User: The target is the ubiquitin-like domain-containing protein from Candidatus Kentron sp. TC.

Target sequence: MANEEIKVTLVVPPNDQHIEIELDNSFRPGEIINNLIQEDILPSIQEGYRLAIKGGNELMDRPISEQGVIVGSVLRVLPNTDAGAGLWLIFELFV

Starting minibinder: SDERLKREATELVMEVIRQDPEFRSIDGNARLRIMMREVGDRLDLHARLIDARDPSHYVRLDAIARREGGRFRIEEKEVHDIRLPQ

In silico complex, binder last:
């Protein structure tokens, strides 16, 4: 199967920014997340992140094209939480 | 409670904003978004001061604070001025 770039939208914490990006459809969720961290789009956290289709399933460690991600898909980036650790709180103020 | 923790985290972040010159690049109306978690006496903080007119421009604070003597003190921080590509 030939790889191809697809345009998707990511919803990214902490500012819930919608970012349109082109992805190789063979990327795995972890590769996408690592790129976002290296680009300073996501803060690095110990527990890491997971990726989910907005309104749908969390993506497993397989190419995104095998899991229903297509052109125009909207994906959420979600922070993981350890058992026993406090939940992440995200909030906004105008200054 | 969550409201007390939000106030404590906000005060900590605002003190950094006042003192660190990187935040002066945001010179008008801004939004401050905070992502935080308390684990025992540690507070993990990730904050962005976002230019209200240009959401692709923000100053990012990533910090670890620890509660000592009833107040949080920052142990480690990084501050970066970020401009995302168009």
């Amino acid at each position: 199967m030939a790889n191809e770039e697809i345009k998707v939208t990511l919803v990214v914490p902490p500012n819930d920014q919608h970012i349109e990006i082109e992805l190789d459809n063979s990327f795995r969720p972890g590769e996408i997340i690592n790129n976002l961290i290296q680009e300073d789009i996501l803060p690095s956290i110990q527990e890491g992140y997971r990726l989910a289709i907005k309104g749908g399933n969390e993506l497993m460690d397989r190419p995104i094209s095998e899991q229903g991600v297509i052109v125009g898909s909207v994906l959420r980036v979600l922070p993981n939480t350890d058992a026993g650790a406090g939940l992440w709180l995200i909030f906004e103020l105008f200054v | 409670s969550d409201e007390r923790l939000k106030r404590e985290a906000t005060e900590l972040v605002m003190e950094v904003i006042r003192q660190d010159p990187e935040f002066r690049s945001i010179d008008g109306n801004a939004r401050l978004r905070i992502m935080m978690r308390e684990v025992g006496d540690r507070l993990d903080l990730h904050a962005r001061l976002i230019d209200a007119r240009d959401p692709s421009h923000y100053v990012r604070l990533d910090a670890i604070a620890r509660r000592e003597g009833g107040r949080f003190r920052i142990e480690e921080k990084e501050v970066h001025d970020i401009r995302l590509p168009q």

Reply: Every structure and effect on binding here is a computational prediction, not a measurement.

User: Binder Arg48 touches target Pro14 and hydrogen-bonds to Asn15 and the Ile41 backbone, while binder Ile50 rests against Asn15. Does Arg48Tyr/Ile50Phe strengthen binding?

Reply: No, predicted binding stays about the same, so the starting design remains the incumbent. Tyr48 keeps only target Pro14, and Phe50 grazes Asn15. New contacts elsewhere may offset the lost hydrogen bonds.

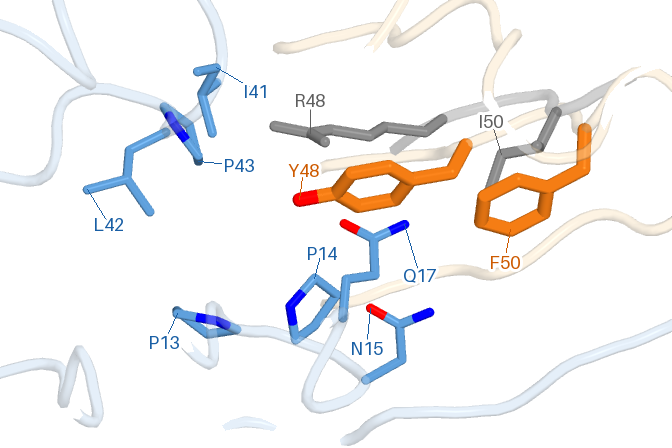
Arg48Tyr/Ile50Phe near target Pro14 and Asn15, with old side chains gray, new ones orange and target residues blue. These views use one predicted model apiece and draw its polar contacts as dashes; only those that persist from model to model count as bonds in the text.

User: Binder Leu49 just brushes target Val95. Does Leu49Val reduce binding?

Reply: No, modelled binding holds, and the incumbent stays. Val49 makes no lasting contact, suggesting that the original touch matters little.

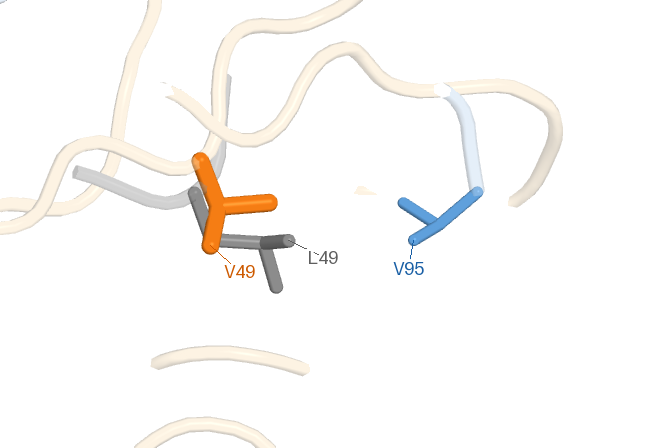
Leu49Val near target Val95.

User: Binder Arg33 touches target Pro14, Asn15 and Ile90 and forms salt bridges with Asp16 and Glu92. Binder His80 has no stable contact. Should Arg33Val/His80Arg leave binding intact, or change it?

Reply: It changes predicted binding greatly for the better, and becomes the incumbent. Val33 sits against target Pro14, Asn15 and Glu92, while Arg80 pairs with target Asp40. Less crowding, the new salt bridge or both could be responsible.

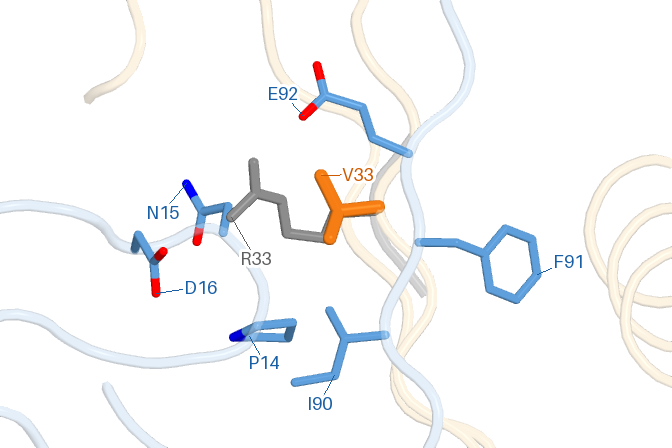
Arg33Val near target Pro14, Asn15, Asp16 and Glu92.

User: Binder Leu32, in the first strand, lies against target Leu93, their backbones hydrogen-bonded. Does Leu32Val make the binder stick better?

Reply: No, computed binding stays roughly where it was, so Leu32 stays. Valine keeps both interactions and reaches target Val95, apparently serving equally well.

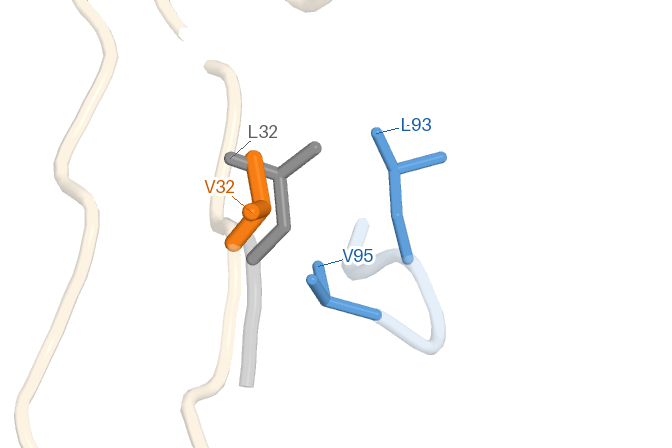
Leu32Val near target Leu93 and Val95.

User: Binder Arg31 pairs with target Glu92 and touches Phe94, while binder Met35 meets target Pro14, Trp88 and Ile90. Is Arg31Asn/Met35Leu likely to be harmful?

Reply: Yes, it is predicted to be very harmful, and is dropped. No reliable bound arrangement emerges. Losing the charge or introducing a branched side chain might be responsible, but neither is isolated.

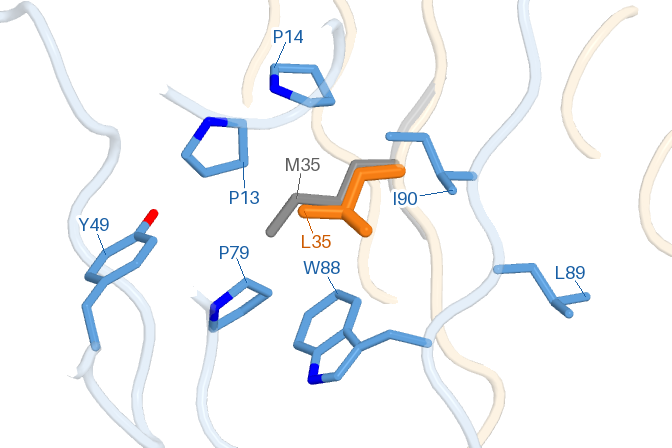
Met35Leu near target Pro14, Trp88 and Ile90.

User: Binder Gly28, in a loop, skims target Val95. Does Gly28Val strengthen binding?

Reply: No, predicted binding is about the same, and the incumbent stands. Valine also only skims Val95, so its extra bulk seems to go unused.

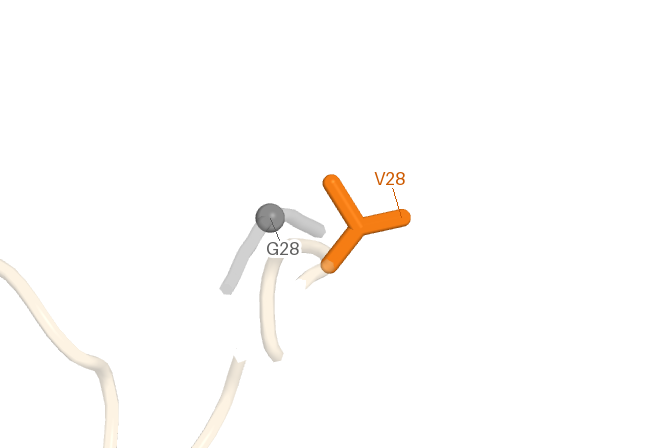
Gly28Val, with no target residue close enough to draw.

User: Binder Asn29 grazes target Val95. Binder Met36 touches target Leu89 and Phe91 and shares a backbone hydrogen bond with Leu89. Does Asn29Gly/Met36Ala reduce binding?

Reply: Yes, it reduces modelled binding and is discarded. Gly29 still grazes Val95, and Ala36 keeps only the backbone bond. A floppier loop or lost hydrophobic packing could explain the decline.

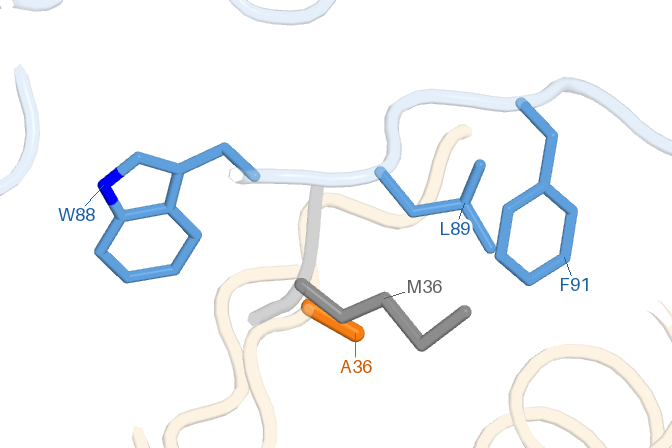
Met36Ala near target Leu89 and Phe91.

User: Binder Arg48, in the second strand, still touches target Pro14 and bonds to Asn15 and the Ile41 backbone. Should I expect Arg48Lys to change binding?

Reply: Yes, the predicted change is for the better, giving a new incumbent. Lys48 keeps Pro14 and the Asn15 bond but loses Ile41, and binder Leu84 gains target Ile19. The smaller charged tip may fit this target loop more comfortably.

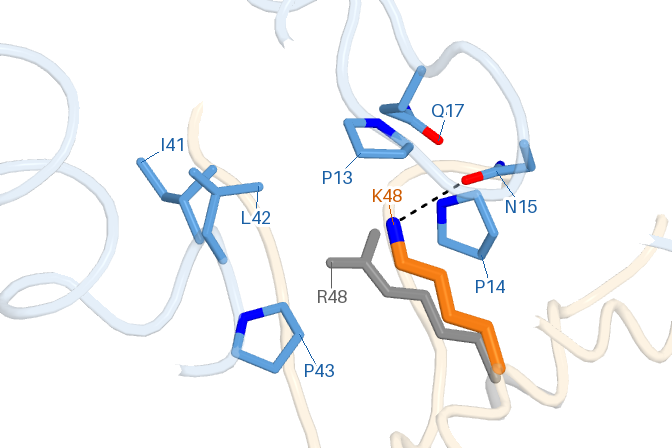
Arg48Lys near target Pro14, Asn15 and Ile41.

User: Binder Leu32 pairs with target Leu93, while binder Leu49 now has no regular contact. Does Leu32Ile/Leu49Tyr make the binder stick better?

Reply: Yes, computed binding improves, and both replacements carry forward. Ile32 keeps Leu93, which binder Ile34 now also touches, while Tyr49 finds no steady partner. Both new residues suit strands and might stabilize the sheet, but the contacts do not clearly explain the gain.

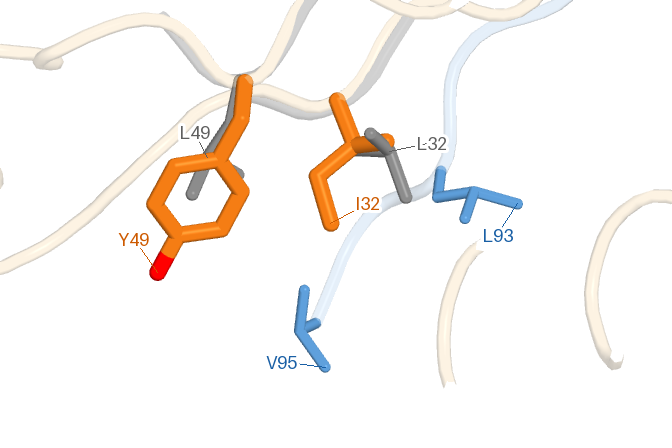
Leu32Ile/Leu49Tyr near target Leu93 and Val95.

User: Binder Val33 contacts target Pro14, Asn15 and Glu92. Is Val33Ala likely to harm binding?

Reply: No, it is predicted to be beneficial, and joins the incumbent. Alanine keeps the same partners, while binder Ala30 regains a backbone bond to target Val95 and binder Arg31 regains target Phe94. A smaller side chain plausibly lets the strands settle together.

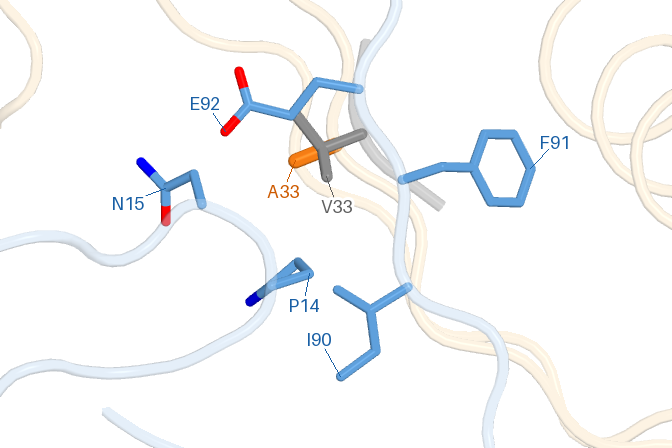
Val33Ala near target Pro14, Asn15 and Glu92.

User: Binder Asp2, in the first helix, touches target Leu89, and binder Ile50 touches target Asn15. Does Asp2Ser/Ile50His strengthen binding?

Reply: No, expected binding stays about level, and neither replacement is kept. Ser2 scarcely reaches Leu89, while His50 hydrogen-bonds to Asn15. The effects may cancel, or both may be small.

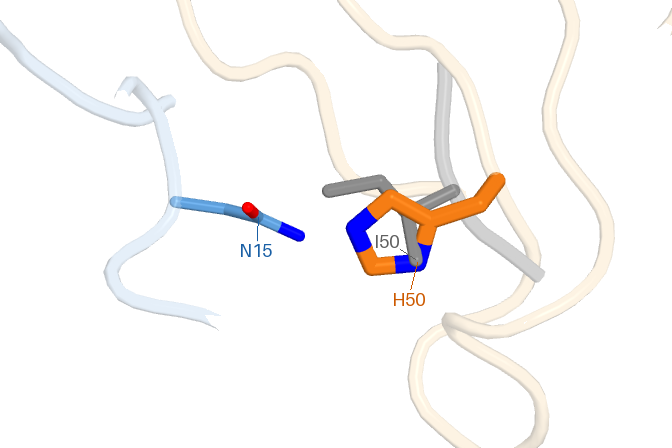
Ile50His near target Asn15.

User: Binder Arg60, in the third strand, holds target Asp40 by a salt bridge and a bond to its backbone, and touches Pro43. Does Arg60Val reduce binding?

Reply: Yes, predicted binding falls sharply, so Arg60 stays. Val60 loses all these contacts, and binder His46 loses target Ile45 and Trp88. Arginine's reach and charge probably anchor this target loop.

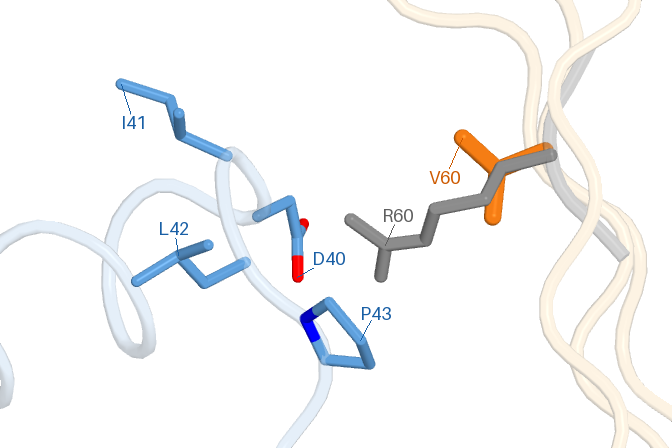
Arg60Val near target Asp40 and Pro43.

User: Binder Lys48 touches target Pro14 and now hydrogen-bonds to both Asn15 and Gln17. Should Lys48His leave binding intact?

Reply: No, modelled binding changes for the worse, so lysine stays. His48 retains only Pro14. Lost hydrogen bonds may contribute, though the earlier Tyr48 design tolerates a similar loss in different surroundings.

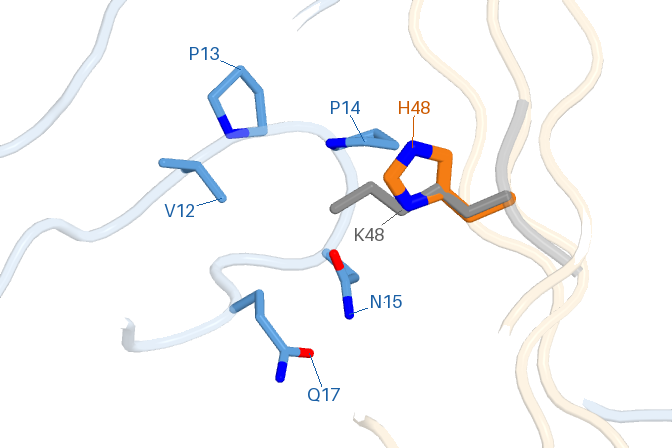
Lys48His near target Pro14, Asn15 and Gln17.

User: Binder Arg42 brushes target Gln46, while binder His46 nestles against target Pro43, Ile45 and Trp88. Does Arg42Tyr/His46Pro make the binder stick better?

Reply: No, computed binding is far worse, and the incumbent stands. The complex is too uncertain to read contacts from. Proline lacks a backbone amide hydrogen and may disrupt the second strand, though Tyr42 could also contribute.

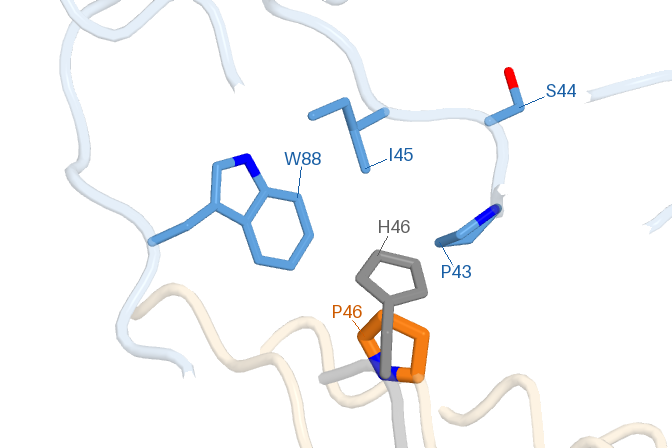
His46Pro near target Pro43, Ile45 and Trp88.

User: Binder Met35 now sits among target Pro13, Pro79, Trp88 and Ile90, and binder Arg60 holds target Asp40 and Pro43. Is Met35Tyr/Arg60Phe likely to be harmful?

Reply: Yes, the predicted harm is large, and both are dropped. No dependable placement emerges. Losing Arg60 could suffice, as Arg60Val suggests, so tyrosine's own effect is unknown.

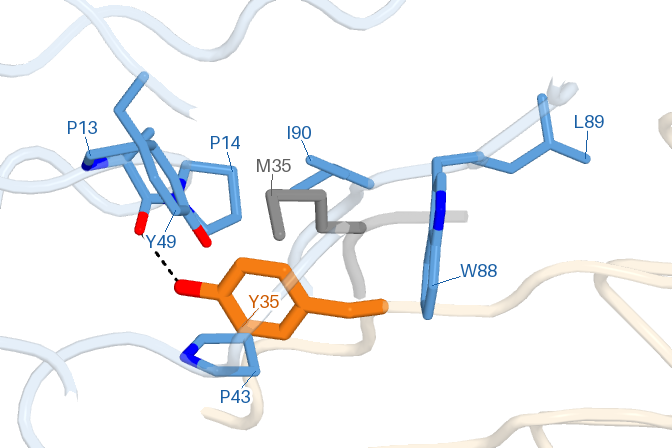
Met35Tyr near target Pro13, Trp88 and Ile90.

User: Binder Met36 still touches target Leu89 and Phe91. Does Met36Ala alone strengthen binding?

Reply: No, predicted binding stays about the same, and Met36 remains. Ala36 loses the packing but keeps its backbone bond to Leu89, which binder Leu5 now touches. This points toward Gly29, or the combination, in the Asn29Gly/Met36Ala decline, although the incumbent has since changed.

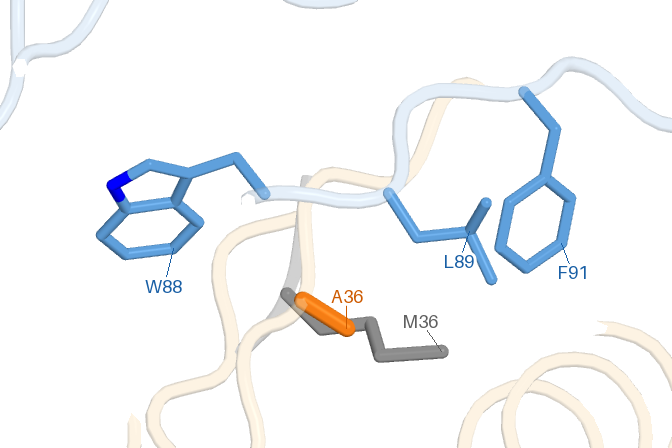
Met36Ala near target Trp88, Leu89 and Phe91.

User: Which design is best overall, and what does this target want?

Reply: The best carries Leu32Ile/Arg33Ala/Arg48Lys/Leu49Tyr/His80Arg. It has a confidently modelled interface and far better predicted binding than the start.

Its sequence: SDERLKREATELVMEVIRQDPEFRSIDGNARIAIMMREVGDRLDLHAKYIDARDPSHYVRLDAIARREGGRFRIEEKEVRDIRLPQ

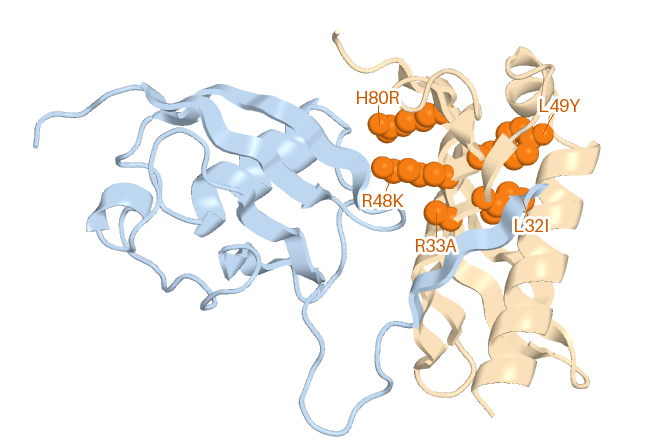
The final complex, with the target pale blue, the binder pale orange and changed side chains as orange spheres.

The predictions favor a binder strand whose backbone at positions 30, 32, 34 and 36 pairs with target Val95, Leu93, Phe91 and Leu89. Along it, they favor an aliphatic residue at 32 and a small one, alanine, at 33. The best design also keeps Arg31 beside target Glu92 and flexible, hydrophobic Met35 against target Trp88 and Ile90.

Beyond that strand, they favor long, positive side chains: lysine at 48 for target Asn15 and Gln17, and arginine at 60 for target Asp40, possibly helped by Arg80. Binder positions 28 and 36 appear more forgiving, as may 2 and 50.

The predictions argue against removing Arg60 or placing histidine at 48. Proline at 46, glycine at 29 and replacing Arg31 or Met35 also look risky, though that evidence comes only from paired replacements.